User: How can a nanobody cover a site where exposed hydrophobic side chains sit among charges and backbone groups that need polar partners? The target is a DUF596 domain-containing protein from Enterobacterales.

Target: MKPIIPDSLYEERAYTLEGMAIDALWGVSCPDEDIWNDAFPFEEKKEYFFAFLQRLLQDGKIKLASRGKFLEGSVDEQIALYREKFPKNQEEMDADAFDGFWFLTEECPGGIVWIHDSGYEDWT

Starting nanobody: QLQLVESGGGLVQAGGSLRLSCTASGSTTFMGWFRQGPGKEREFVAVISSSFGRTYYVDSVKGRFTISRDNAKNTLYLQMNSLKSEDTAVYYCAATARGEPGLDYWGKGTRVTVSS

Expert: Burying oily surface pays only if the polar groups buried alongside find substitutes for water. However plausible, all structures and binding effects here are computed, not measured. Numbering runs sequentially along each chain, without an antibody scheme. Each candidate alters the template, the best binder so far.

User: Binder T29 hydrogen-bonds to the backbone of target T124. What does T29H do?

Expert: It is predicted to impair binding. Histidine rests against T124 without that bond, which may be the cost.

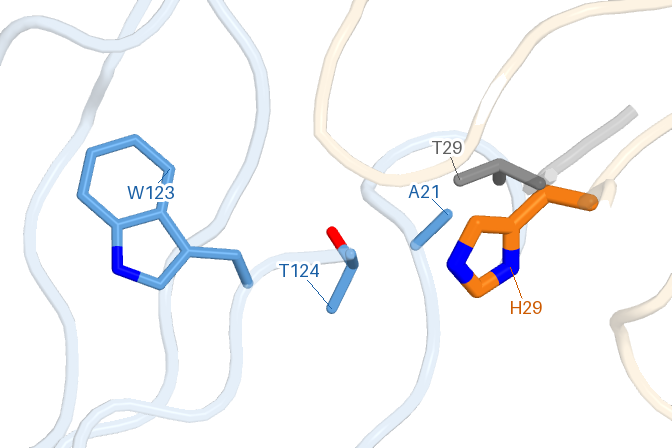
T29H near target W123 and T124, with the old side chain gray, the new orange and target residues blue. These views use one predicted model apiece and draw its polar contacts as dashes; the text counts only contacts that most of the models share.

User: And G102A, where glycine just grazes target L104?

Expert: This replacement is predicted to be helpful and enters the template. Alanine also only grazes L104, so contacts don't explain the gain; it may stiffen the loop.

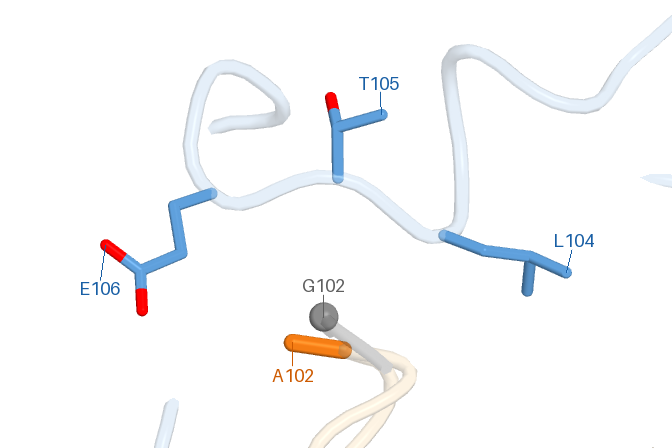
G102A beside target L104, T105 and E106.

User: Binder S49 hydrogen-bonds to target D23. What about S49H?

Expert: It is predicted to be harmful. Histidine keeps the bond and adds packing against target D23 and W36, leaving no obvious cause.

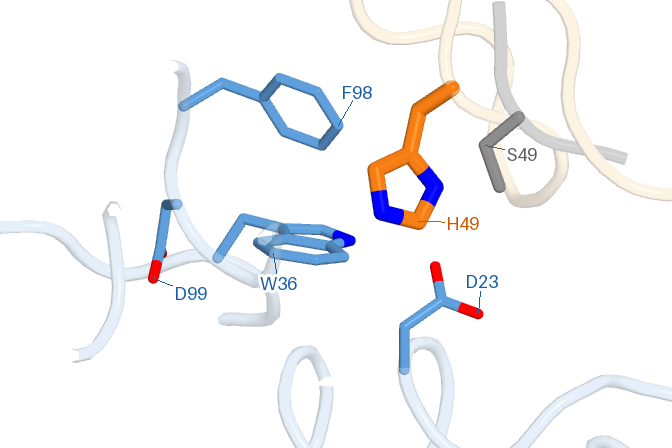
S49H near target D23 and W36.

User: What of T96S with D104R? Threonine brushes target L104; aspartate forms a salt bridge with target R67 but lies near the target's negative E106.

Expert: The pair is predicted to improve binding greatly, and both carry forward. Serine has no stable contact, while arginine packs against R67 and E106, forming a salt bridge with the latter. Charge reversal may help despite the nearby positive R67, but neither replacement is tested alone.

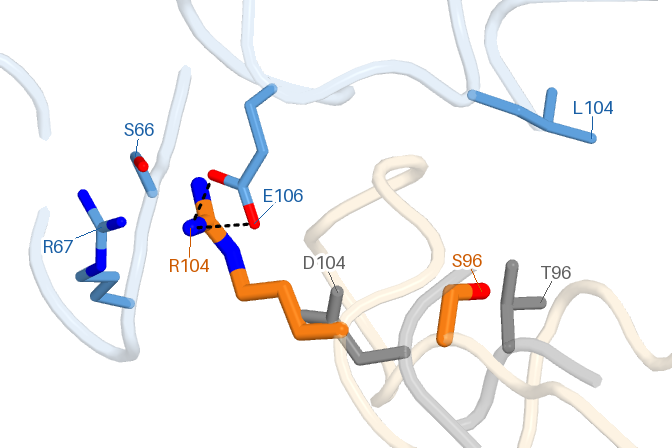
D104R and T96S with target R67, L104 and E106.

User: Binder E100 hydrogen-bonds to the backbone of target R67. How does E100Q fare?

Expert: This candidate is far less likely to bind, by the model. Glutamine loses the bond and hardly reaches R67, suggesting that this backbone prefers a charged acceptor.

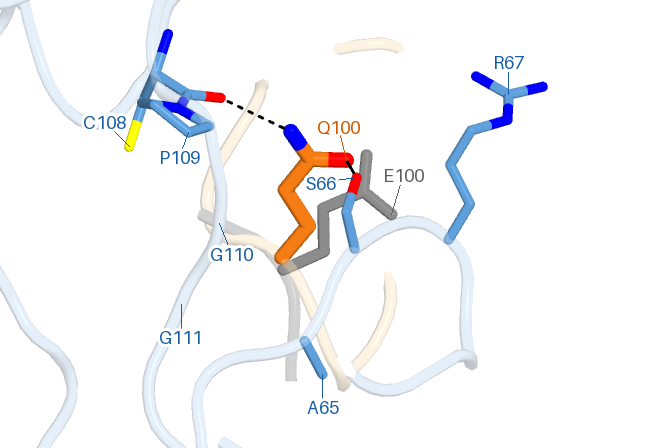
E100Q near target S66 and R67.

User: Consider S51L with R98E. Serine touches target M20 and hydrogen-bonds to target D23 and the A21 backbone; arginine pairs with target D122 and bonds to the target's W123 backbone.

Expert: Together they are predicted to be deleterious. Leucine lies against target A24 and G27, and glutamate against W123. Both positions lose their polar bonds, and either loss could matter.

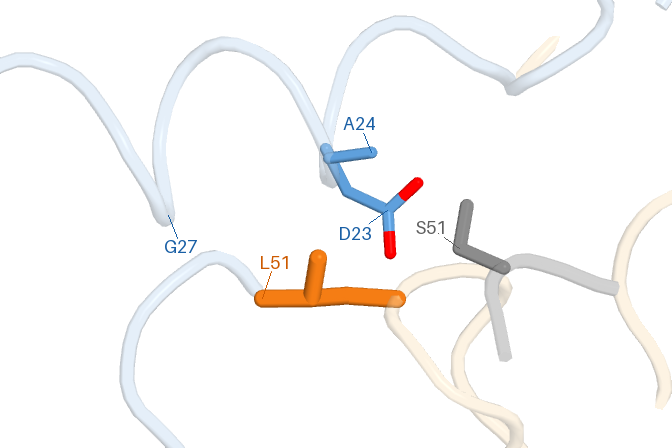
S51L near target D23, A24 and G27, with the old binder laid onto the new pose.

User: Binder F30 lies against target A21, D23 and L104. What happens with F30L?

Expert: It is predicted to impair binding severely. Leucine reaches only L104, and binder S51 and Y56 lose their bonds to D23. The ring probably supports that polar cluster.

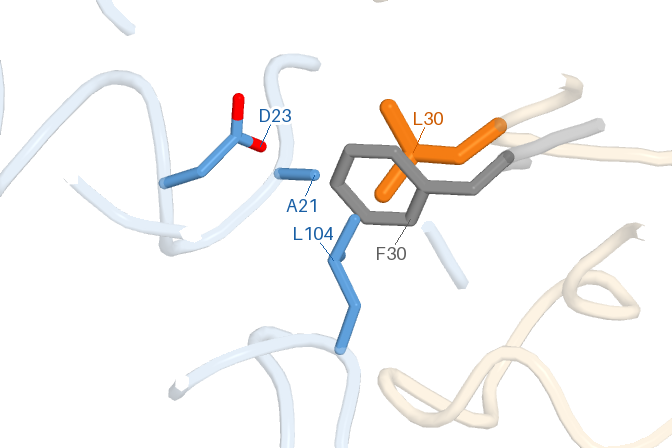
F30L with target A21, D23 and L104.

User: And Y56L? Tyrosine hydrogen-bonds to target D23 and packs against target F98.

Expert: By the model, this candidate is much less likely to bind. Leucine still meets F98 but has no hydroxyl for D23, a likely reason.

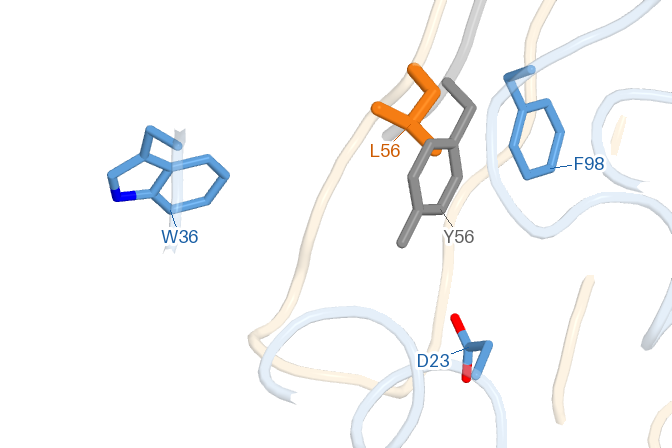
Y56L near target D23 and F98.

User: Binder R54 rests on target W36. What does R54M bring?

Expert: It is predicted to be harmful. Methionine finds no lasting contact, perhaps because the tryptophan ring favors arginine's flat, positive tip.

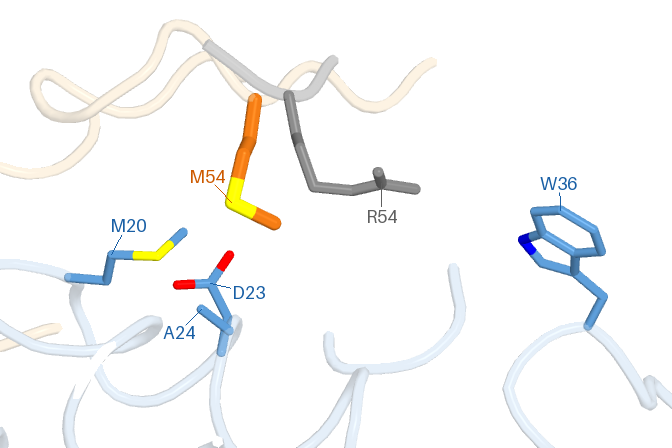
R54M near target M20 and W36.

User: How about G99F with L103Y? Glycine makes a backbone hydrogen bond with target T124; leucine makes one with target L104 and packs against it.

Expert: The combination is predicted to be strongly deleterious. No reliable bound arrangement emerges, so the new contacts are unknown. The loop may need glycine's flexibility, but the tyrosine could also be responsible.

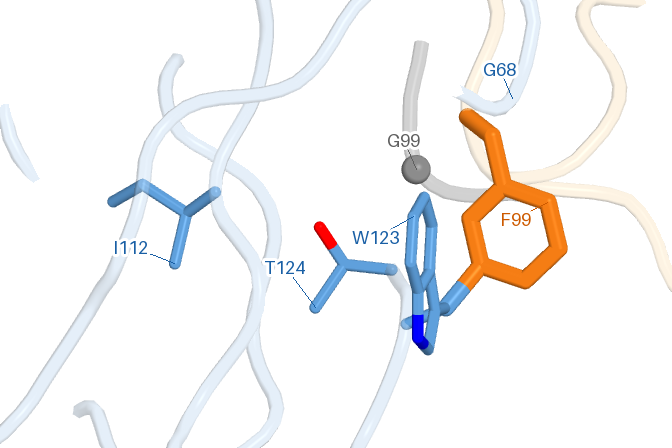
G99F near target G68, W123 and T124.

User: And L103Y with P101A? Proline nestles among target I22, F103, G110 and G111.

Expert: This pair is predicted to impair binding greatly. Alanine retains only G110, while tyrosine keeps leucine's contacts and adds target F101. Lost proline packing and added bulk are both plausible causes.

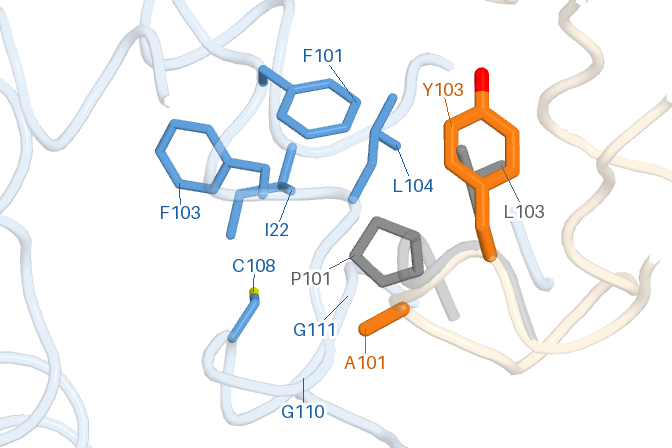
P101A and L103Y with target I22, F101, L104 and G110.

User: What about L103F alone, at that same contact with target L104?

Expert: It is predicted to be very harmful. The ring keeps L104 and adds target F101, but binder V47, Y56 and R98 lose their respective links to target L104, D23 and D122. An aromatic here may shift the binder, consistent with both tyrosine candidates.

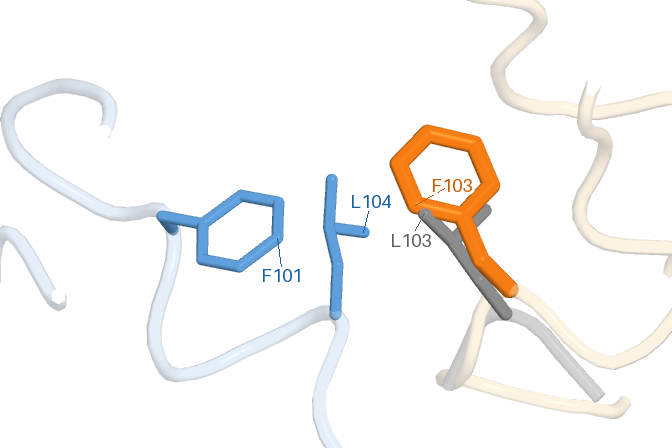
L103F beside target F101 and L104.

User: What of R98K with A102S? Arginine bonds to target D122 and W123, while alanine skims target F103 through E106.

Expert: The pair is predicted to be neutral, and the template stays. Lysine packs against target W123 and T124 without arginine's bonds; serine hydrogen-bonds to the target's T105 backbone. The effects may cancel, or both be small.

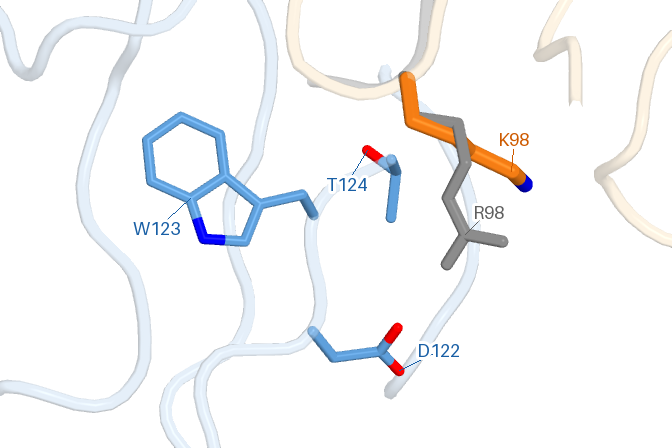
R98K near target D122, W123 and T124.

User: And F52W with E100D? Phenylalanine touches target M20 and A24; glutamate bonds to the target's R67 backbone.

Expert: This candidate is predicted to improve binding and becomes the template. Both positions keep those contacts, with tryptophan also reaching target W36 and aspartate packing against target S66 and R67. Binder G99 gains backbone bonds to target R67 and G68. The broader ring, a loop drawn closer by the shorter acid, or both could contribute.

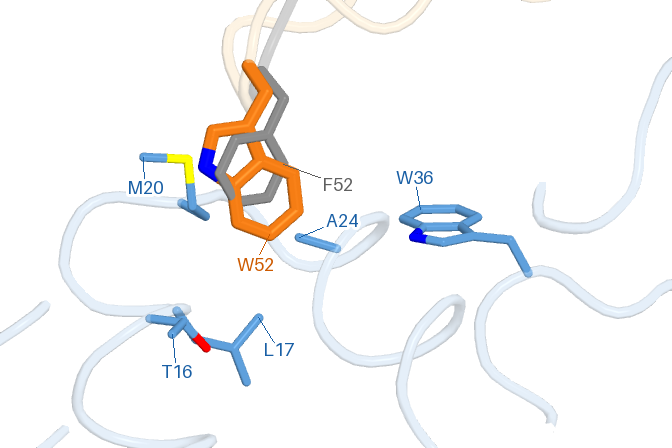
F52W with target M20, A24 and W36.

User: Binder T29 now leans on target T124, and binder R104 on target R67. How do T29S and R104Y fare together?

Expert: They are predicted to be highly deleterious. Serine bonds to the T124 backbone, and tyrosine packs against target R67 and E106. Losing positive charge near E106 may matter, although this template shows no salt bridge there.

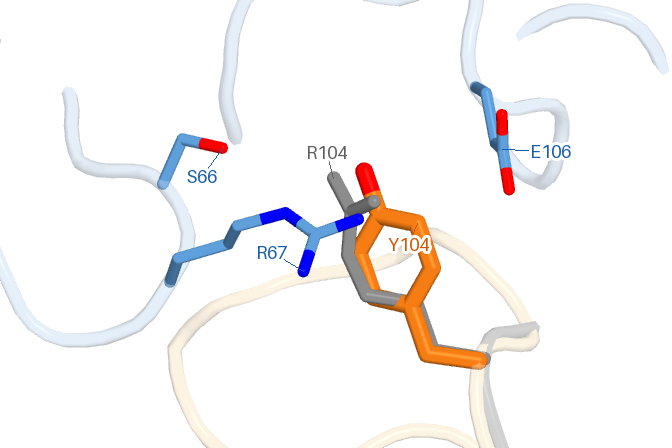
R104Y near target R67 and E106.

User: What does F30W do, where phenylalanine covers target A21, D23 and L104?

Expert: The model makes this candidate less likely to bind. Tryptophan loses A21, and binder S51 and Y56 again release D23. With leucine also disfavored, the space seems sized for phenylalanine.

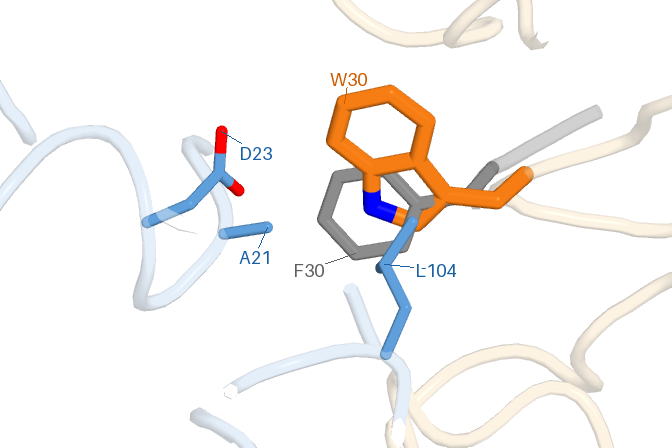
F30W with target A21, D23 and L104.

User: And R54Y with Y56T? Arginine contacts target W36, and the original tyrosine target D23 and F98.

Expert: These replacements are predicted to impair binding. The new tyrosine only brushes D23 and F98, and threonine keeps just F98. Binder S49 and S51 also lose their bonds to D23, so the cost may lie there or at W36.

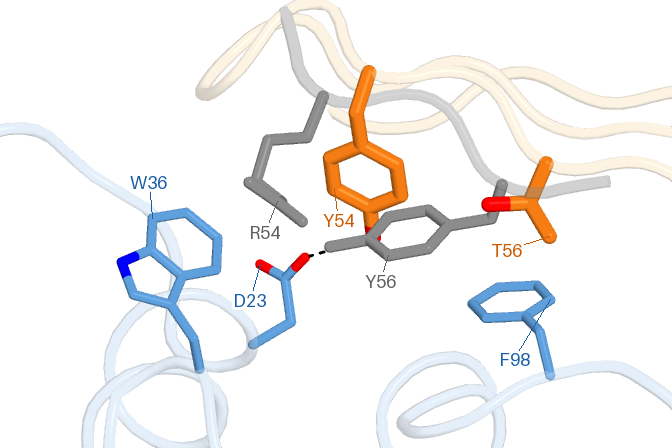
Y56T and R54Y near target D23, W36 and F98.

User: How about T29S with W52Y? Threonine touches target T124, and tryptophan spans target M20, A24 and W36.

Expert: The pair is predicted to be harmless but no gain, leaving the template unchanged. Serine bonds to the T124 backbone, and tyrosine keeps only M20. Binder S49 and S51 release target D23, while binder P101 regains target I22 and F103, so gains may offset losses.

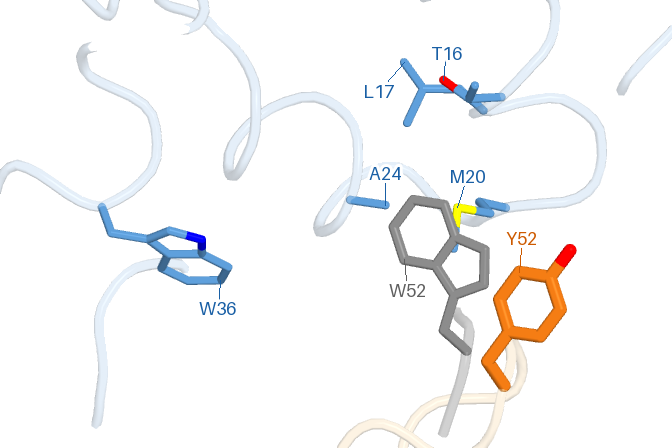
W52Y near target M20, A24 and W36.

User: What of T29L with R104W, at the contacts with target T124 and R67 respectively?

Expert: This candidate is far less likely to bind, by the model. Its placement is too uncertain to read contacts from, and neither replacement can be singled out.

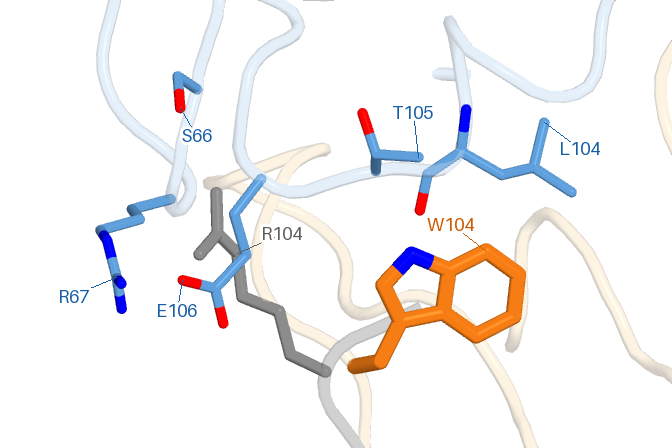
R104W near target R67 and E106, with the variant laid onto the earlier design's pose.

User: Which design comes out best, then?

Expert: The template carrying F52W, T96S, E100D, G102A and D104R. Its interface is confidently modelled, and together these replacements are predicted to improve binding greatly over the start.

Final nanobody: QLQLVESGGGLVQAGGSLRLSCTASGSTTFMGWFRQGPGKEREFVAVISSSWGRTYYVDSVKGRFTISRDNAKNTLYLQMNSLKSEDTAVYYCAASARGDPALRYWGKGTRVTVSS

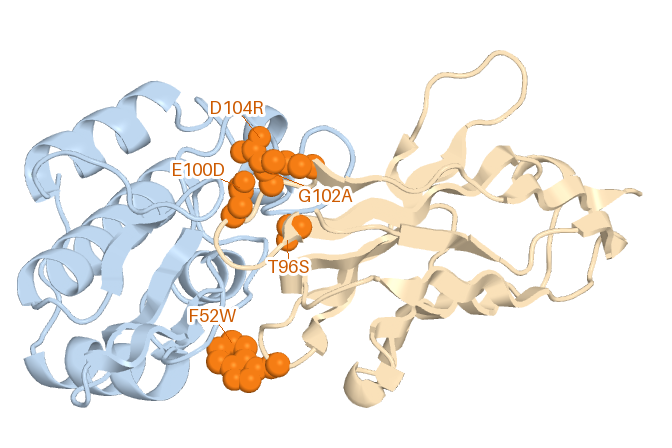
The final complex, target pale blue and binder pale orange, with side chains that differ from the start as orange spheres.

User: What does this target want from a binder?

Expert: The predictions favor hydrogen bonds framed by closely fitted hydrophobic groups. Binder S49, S51 and Y56 offer hydroxyls to target D23, with binder F30 alongside. Binder F34, F44, V47 and L103 cover the target patch formed by F98, F101 and L104. An aromatic at binder position 52 meets target M20, and arginine at 54 meets target W36.

In the binder's long loop, they favor G99 for backbone pairing, an acid at 100, P101 for packing and a small residue such as alanine at 102. Arginine at 104 is favored near target E106, though its gain comes jointly with serine at 96.

They disfavor resizing binder F30, histidine at 29 or 49, methionine at 54, leucine at 56, a neutral amide at 100 and aromatics at 103. Aromatics at 104 also look risky, though they appear only in paired replacements.